Engineer: A tryptophan on one of its loops stands out at this site on the target, a VOC domain-containing protein from Chloroflexota.

The target sequence is MVTNFAGIIIWTNNFPTLTSFYKKILYKIPYSEKTNFISFKKDSFRLGIGTHSKVHDSNQDPYRIMINLKVSNIYEEAQRFKEMGIIFIRTVEKEHWGGLICTFNDPDNNIIQLLQFPEI

The starting 65-residue minibinder is DDDDDDDDTEEEIERKLRRALRLLGRFLAYVRSNGDDPFGVLSEEIFEFFAEKIRQLLEKRARRQ

Predicted structure:
């Protein structure tokens, strides 16, 4: 039986750029860092980034898989990302259900979305 | 450091319940009206967020009686 989501791996041909990007946006030391593979961990879930010989290009269909990240202060994070030179597909907007969302790309054209739940 | 909702008055609990139910209602109406929700997995997480908040508030209200 499947017991849990262990994580995902982003394979890339642009390892230095992609890893630098994720270190900056997550603002965390990697859980594991090797020459061609790093990982970040939250609870039991891991995000891996690595070089793979069969990956030759950036994401050609960016809406296939989206990375969703919860944040505690989306306005502060969005400002920090803007100062890093990140261009938003969707700037911070308040949803009619009270949440706050913004959307952007990583250097490999993968879509990242930030979510902040409303205060109740 | 201002997360001190254990000190909520009965009036504050009721206000928070009304707000949580209102926002959940807006969310459910949005999902129904738009059909294909691009936040499919995220939509379930949003529902669970509101459901848990409402559960906690109902428990607080019951304990105030």
């Amino acid at each position: 039986m499947v017991t849990n989501f262990a994580g995902i791996i982003i394979w890339t041909n642009n390892f230095p750029t992609l890893t630098s990007f994720y270190k900056k946006i997550l603002y965390k030391i990697p859980y594991s860092e090797k020459t061609n593979f790093i990982s970040f961990k939250k609870d039991s879930f891991r995000l891996g980034i690595g070089t793979h010989s069969k990956v030759h290009d950036s994401n050609q269909d960016p809406y296939r898989i989206m990375i969703n990240l919860k944040v505690s202060n989306i306005y502060e994070e969005a400002q920090r990302f803007k100062e890093m030179g990140i261009i938003f597909i969707r700037t911070v907007e308040k949803e009619h259900w009270g949440g706050l969302i913004c959307t952007f790309n990583d250097p490999d054209n993968n879509i990242i979305q930030l979510l902040q739940f409303p205060e109740i | 450091d201002d997360d001190d909702d254990d000190d909520d008055t009965e009036e504050e609990i009721e206000r928070k319940l009304r707000r949580a139910l209102r926002l959940l209602g807006r969310f459910l109406a949005y999902v129904r009206s738009n059909g294909d929700d691009p936040f499919g997995v995220l939509s379930e997480e949003i529902f669970e967020f509101f459901a848990e908040k409402i559960r906690q508030l109902l428990e607080k209200r019951a304990r105030r009686q």

How do they meet?

Analyst: That tryptophan is Trp97. The binder's helices 2 and 3 lie against it and the target's tail, Phe117 to Ile120, while the loop between them reaches the target's strands. All structures and outcomes here are computed, not measured, and real binding may differ.

Engineer: We compare each candidate with the reference, the best design so far. True or false: F49L with L57V strengthens binding.

Analyst: False; predicted binding gets much weaker. Phe49 on helix 3 covers the target's Phe117, Pro118 and Ile120, while Leu57 only grazes Ile120. Both side chains shrink, which may leave that greasy patch underfilled, but the candidate has no reliable placement to inspect.

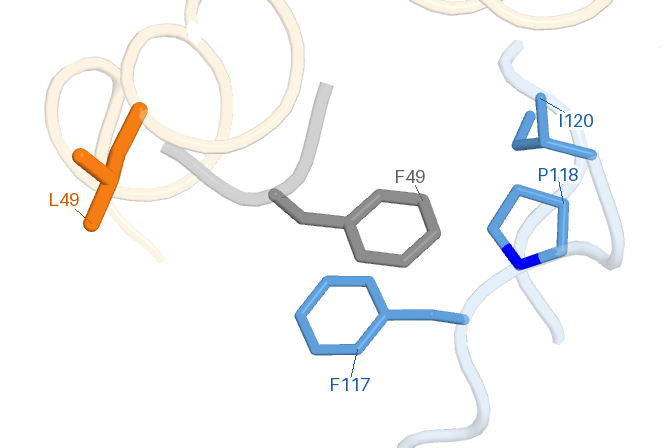
F49L overlaid on the earlier pose by target Phe117, Pro118 and Ile120, with the old side chain gray, the new orange and target residues blue. Each close-up shows one of several predicted models, with close polar atoms joined by dashes; the text counts only contacts that most of the models share.

Engineer: Is binding impaired by K16R, R19Q, E45Q and F49I?

Analyst: Yes, it is predicted to be, and the pose becomes uncertain. In the reference, Lys16 rests on the target's Ile120, Arg19 hydrogen-bonds to its Glu119 backbone, and Glu45 pairs with its Lys70. Gln45 lacks the charge for that salt bridge and Ile49 lacks a ring, though no mutation can be singled out.

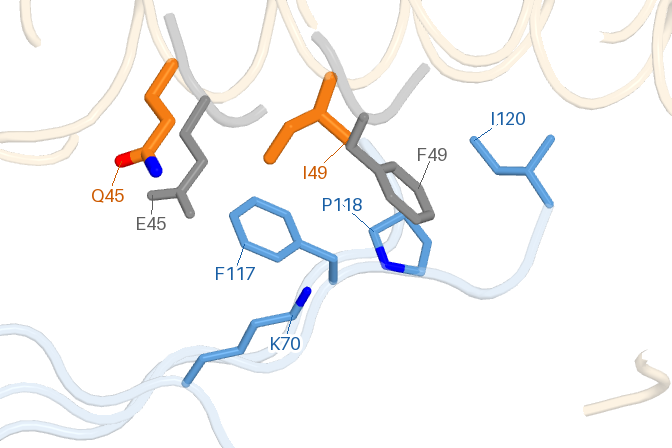
F49I and E45Q with target Lys70, Phe117, Pro118 and Ile120.

Engineer: Is K16F with R26N likely to strengthen binding?

Analyst: No, it probably weakens it greatly, leaving no dependable pose. On helix 2, Lys16 and Arg26 lean on the target's Ile120 and His96. A rigid ring and a short amide may be poor substitutes for those long, flexible chains.

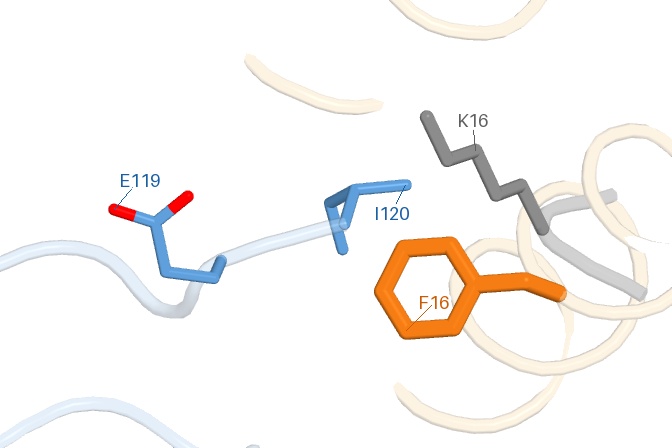
K16F overlaid on the earlier pose by target Glu119 and Ile120.

Engineer: Is L42E with F50W a gain or a loss?

Analyst: A predicted loss, with an unsettled pose. Leu42 in the binder's loop brushes the target's Asn68 and Leu115, and Phe50 nestles against Trp97, Pro118 and Ile120. The larger ring may crowd that spot, or the new charge may suit Leu115 poorly.

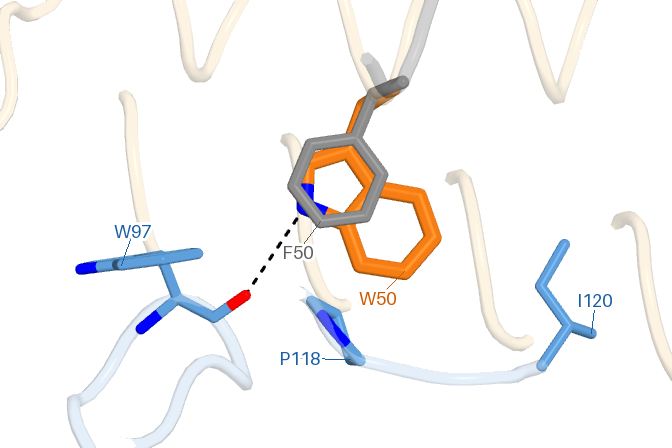
F50W with target Trp97, Pro118 and Ile120.

Engineer: True or false: L23T, R26E, E45D and F49L strengthen binding.

Analyst: False; modelled binding falls sharply, with no trustworthy placement. Leu23 normally meets the target's Trp97 and Pro118, and threonine offers less hydrophobic surface. Position 26 also reverses charge, Asp45 has less reach toward the target's Lys70, and position 49 loses its ring. Any could contribute.

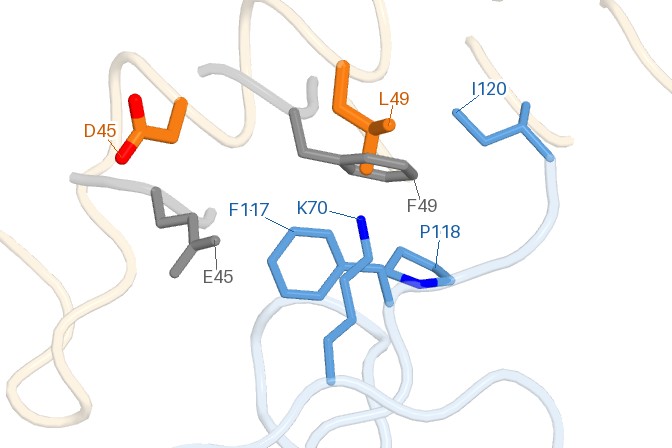
F49L and E45D with target Lys70, Phe117, Pro118 and Ile120.

Engineer: Is binding impaired by L23I and K53S?

Analyst: Yes, in the prediction, and the arrangement is unclear. Isoleucine branches closer to the backbone than leucine, so it may fit the target's Trp97 differently. Serine is probably too short to replace Lys53 against the target's Ile120.

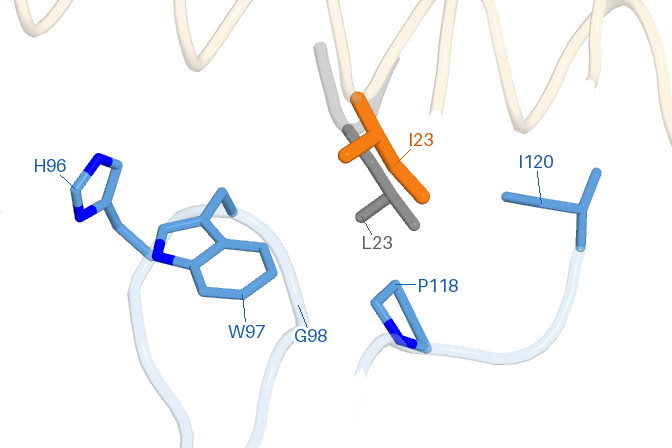
L23I with target His96, Trp97, Pro118 and Ile120.

Engineer: Is Y30H with K53Q likely to strengthen binding?

Analyst: No, it is predicted to be about neutral, so the reference stays. His30 meets the target's His96 as Tyr30 does, and Gln53 takes over from lysine on Ile120. A ring at 30 and a long chain at 53 apparently suffice here.

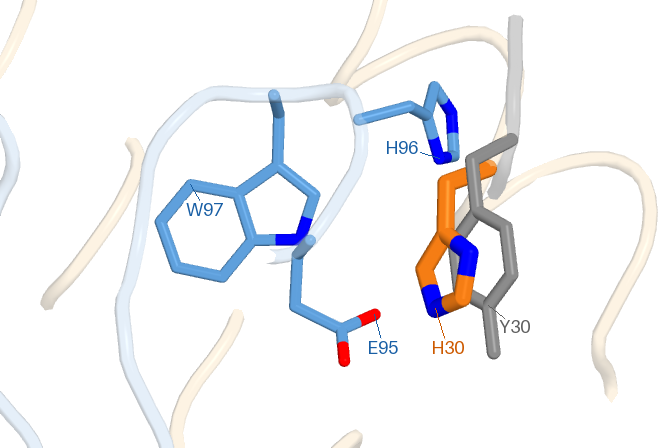
Y30H with target Glu95, His96 and Trp97.

Engineer: Do S43I, I46V, F47H and F49W make a gain or a loss?

Analyst: A predicted gain, and all carry forward in the new reference. Trp49 spreads a broader ring over the target's Phe117, Pro118 and Ile120. Val46 keeps Trp97 but releases Phe117, while positions 43 and 47 make no lasting contact before or after.

Elsewhere, the binder's Arg26 gains Trp97, Tyr30 shifts from His96 to Trp97, Phe39 trades Ile101 for Tyr63, and Leu23 leaves Pro118. A larger ring beside a smaller neighbor may fit better, but the mutations share the credit.

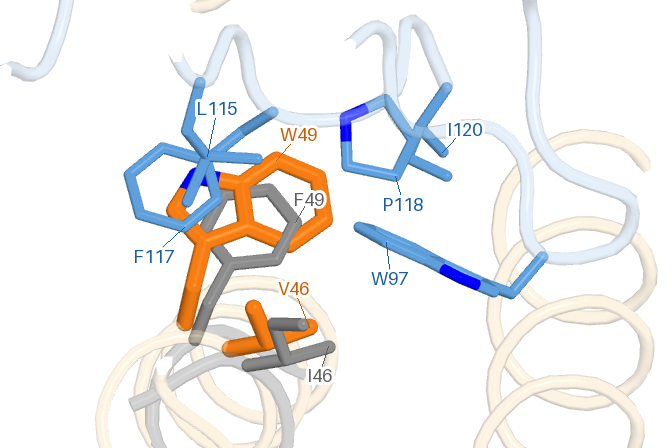
F49W and I46V with target Trp97, Leu115, Phe117, Pro118 and Ile120.

Engineer: True or false: D1E with F27L strengthens binding.

Analyst: False; expected binding is far weaker, and no convincing pose emerges. Asp1 has no stable target contact, whereas Phe27 presses on the target's Trp97. Losing that aromatic pairing is the likelier cause, though it isn't tested alone.

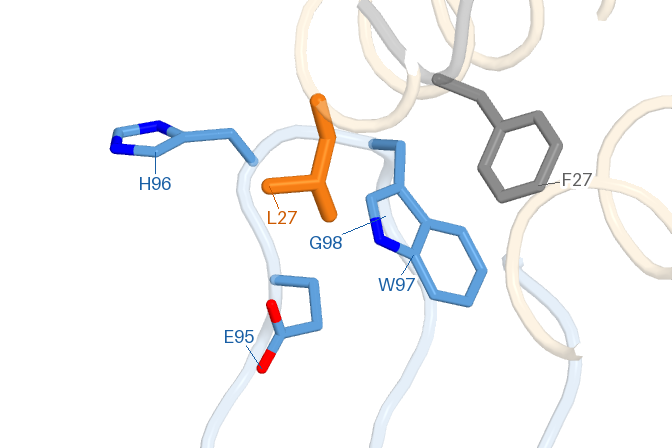
F27L overlaid on the earlier pose by target His96 and Trp97.

Engineer: Is binding impaired by F39W and V46F?

Analyst: Yes, as modelled. The binder's Phe39 sits among the target's Tyr63, Met66, Ile89, Arg90 and Thr103, whereas Trp39 meets only Arg90 and Gln113. Phe46 adds Leu115, Phe117 and Pro118, and Leu42 gains Leu115. However, the binder's Gly40 loses its backbone hydrogen bond to Gln113, and Val41 leaves Trp97. The extra bulk seems to unseat the loop.

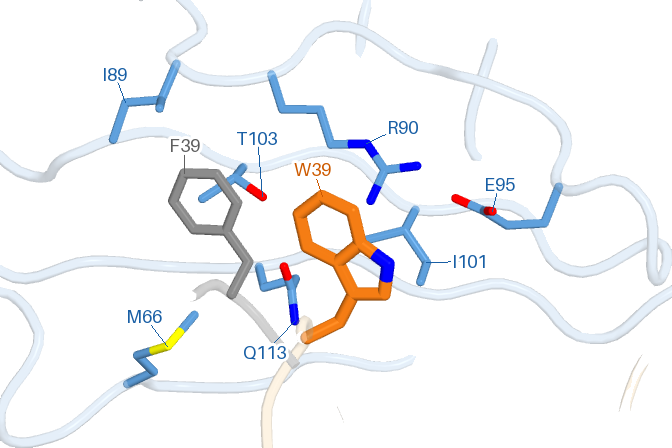
F39W with target Met66, Ile89, Arg90, Thr103 and Gln113.

Engineer: Is V31A with G40P likely to strengthen binding?

Analyst: Yes, the prediction improves, and this becomes the reference. Position 31 has no steady target contact either way. Pro40 keeps glycine's backbone hydrogen bond to the target's Gln113. The binder's Phe39 adds its own while giving up packing against Arg90, and Phe50 regains Trp97. Proline restricts the backbone and may hold the loop in a useful shape, although Ala31 could also contribute.

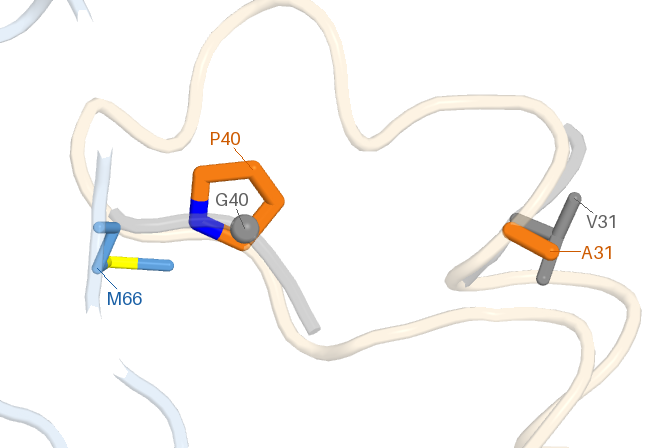
G40P and V31A with target Met66.

Engineer: Is L23N with R26M a gain or a loss?

Analyst: A computed loss. Asn23 still touches the target's Trp97, but puts a polar amide against the ring. Met26 still lies on His96 and Trp97, but cannot make arginine's hydrogen bond to the His96 backbone. The binder's Arg19 also loses its bond to Glu119, and escaping the like charge of the target's Lys94 apparently doesn't compensate.

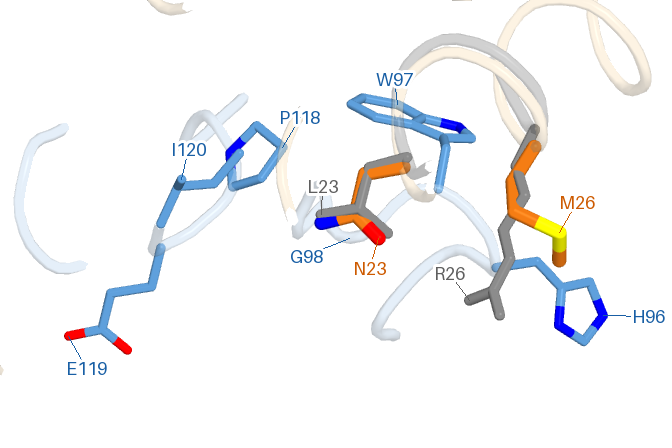
L23N and R26M with target His96, Trp97, Pro118 and Glu119.

Engineer: True or false: F27V, P40Y, W49F and F50M strengthen binding.

Analyst: False; predicted binding drops steeply, and the placement is unreliable. The rings at 27 and 50 that flank the target's Trp97 disappear, the ring over its tail shrinks, and the loop loses proline's restraint. These effects can't be separated.

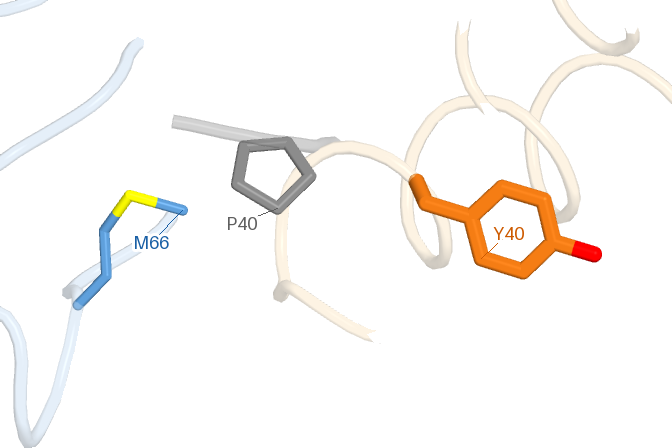
P40Y overlaid on the earlier pose by target Met66.

Engineer: Is binding impaired by K16R, Y30W, D37E and E45Q?

Analyst: Yes, severely in the prediction. Arg16 adds a hydrogen bond to the target's Ile120 backbone, but Gln45 forfeits the Lys70 salt bridge. Trp30 moves from Trp97 to His96, and Glu37 loses aspartate's faint touch on Arg90. The binder's Leu23 also leaves Trp97, and Phe39 loses Met66 and its bond to Gln113. Those scattered losses seem to outweigh the new bond.

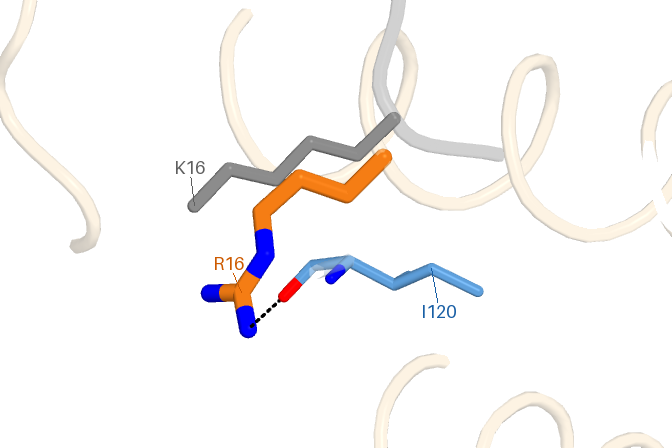
K16R with target Ile120.

Engineer: Are L23I, Y30N, P40E and E45Q likely to strengthen binding?

Analyst: No, they probably weaken it greatly, and the pose is doubtful. Leu23 and Tyr30 both support the target's Trp97, Pro40 bonds to Gln113, and Glu45 pairs with Lys70. Every candidate that replaces Leu23 or Glu45 fares worse, though always alongside other mutations.

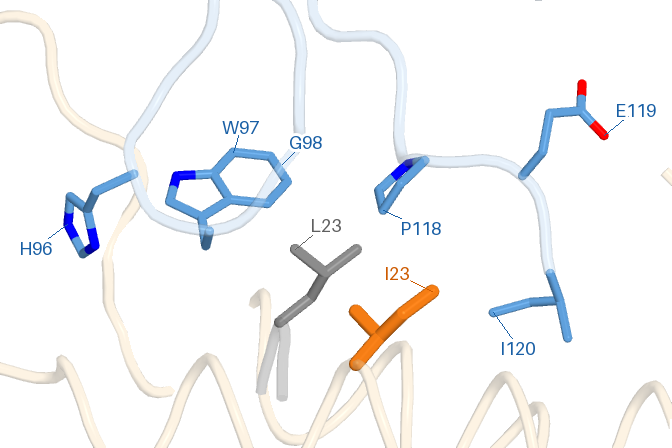
L23I with target His96, Trp97 and Pro118.

Engineer: Is R26Y with F39S a gain or a loss?

Analyst: A large predicted loss. Tyr26 stays against the target's His96 and Trp97 without arginine's hydrogen bond. Phe39 fills the pocket of Tyr63, Met66, Ile89, Thr103 and Ile111 and bonds through its backbone to Arg90 and Gln113, while Ser39 keeps none of this. Its neighbors Pro40, Val41 and Leu42 lose Gln113, Ile101 and Asn68 respectively, although Val46 gains Phe117. This suggests the ring anchors the whole loop.

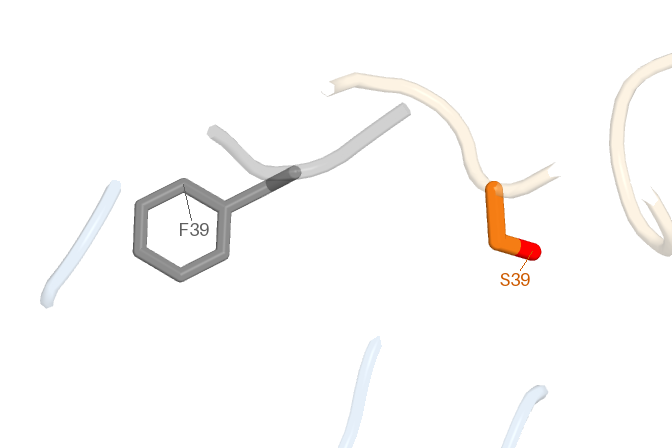
F39S, with the old binder overlaid on the new pose and no target residue near enough to draw.

Engineer: True or false: E10L, D36K, E44D and R64L strengthen binding.

Analyst: True; predicted binding improves, and these mutations are kept. None of the positions touches the target steadily before or after, and the binder's Leu42 even loses the target's Asn68. The contacts don't explain this gain.

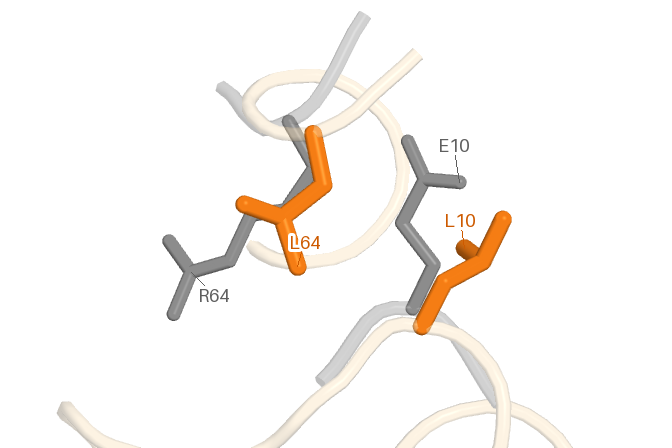
E10L and R64L, with no target residue near enough to draw.

Engineer: Which design is best overall?

Analyst: That candidate, which has a confidently modelled interface and is predicted to bind far better than the start. It combines S43I, I46V, F47H and F49W with V31A and G40P, then E10L, D36K, E44D and R64L.

Its sequence is DDDDDDDDTLEEIERKLRRALRLLGRFLAYARSNGKDPFPVLIDEVHEWFAEKIRQLLEKRARLQ

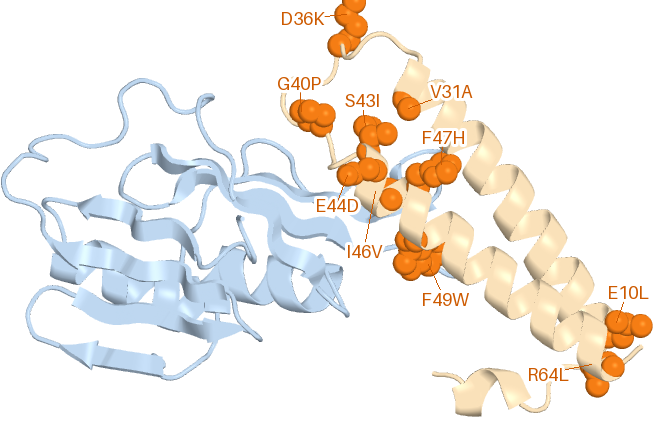
The final complex, with the target pale blue, the binder pale orange and side chains that differ from the start as orange spheres.

Engineer: What does this target want from a binder?

Analyst: The predictions favor a hydrophobic collar around the target's Trp97, made of the binder's Leu23, Phe27, Tyr30, Val41, Val46 and Phe50. They favor a broad ring, Trp49, over the target's Phe117, Pro118 and Ile120, with the binder's Lys16, Ala20 and Lys53 surrounding Ile120. In the loop, they favor Phe39 in the pocket by the target's Met66 and Ile89, followed by Pro40, with both backbones bonding to Gln113.

Polar contacts complete the modelled interface: the binder's Arg26 and Arg19 bond to the target's His96 and Glu119 backbones, while its Glu45 and Asp37 pair with the target's Lys70 and Arg90.

Since the mutations come in groups, single-position preferences remain inferences. With that caution, the predictions argue against removing the rings at 27, 39, 49 or 50, moving to tryptophan at 39 or 50, making 23 polar, or giving up Arg26 or Glu45.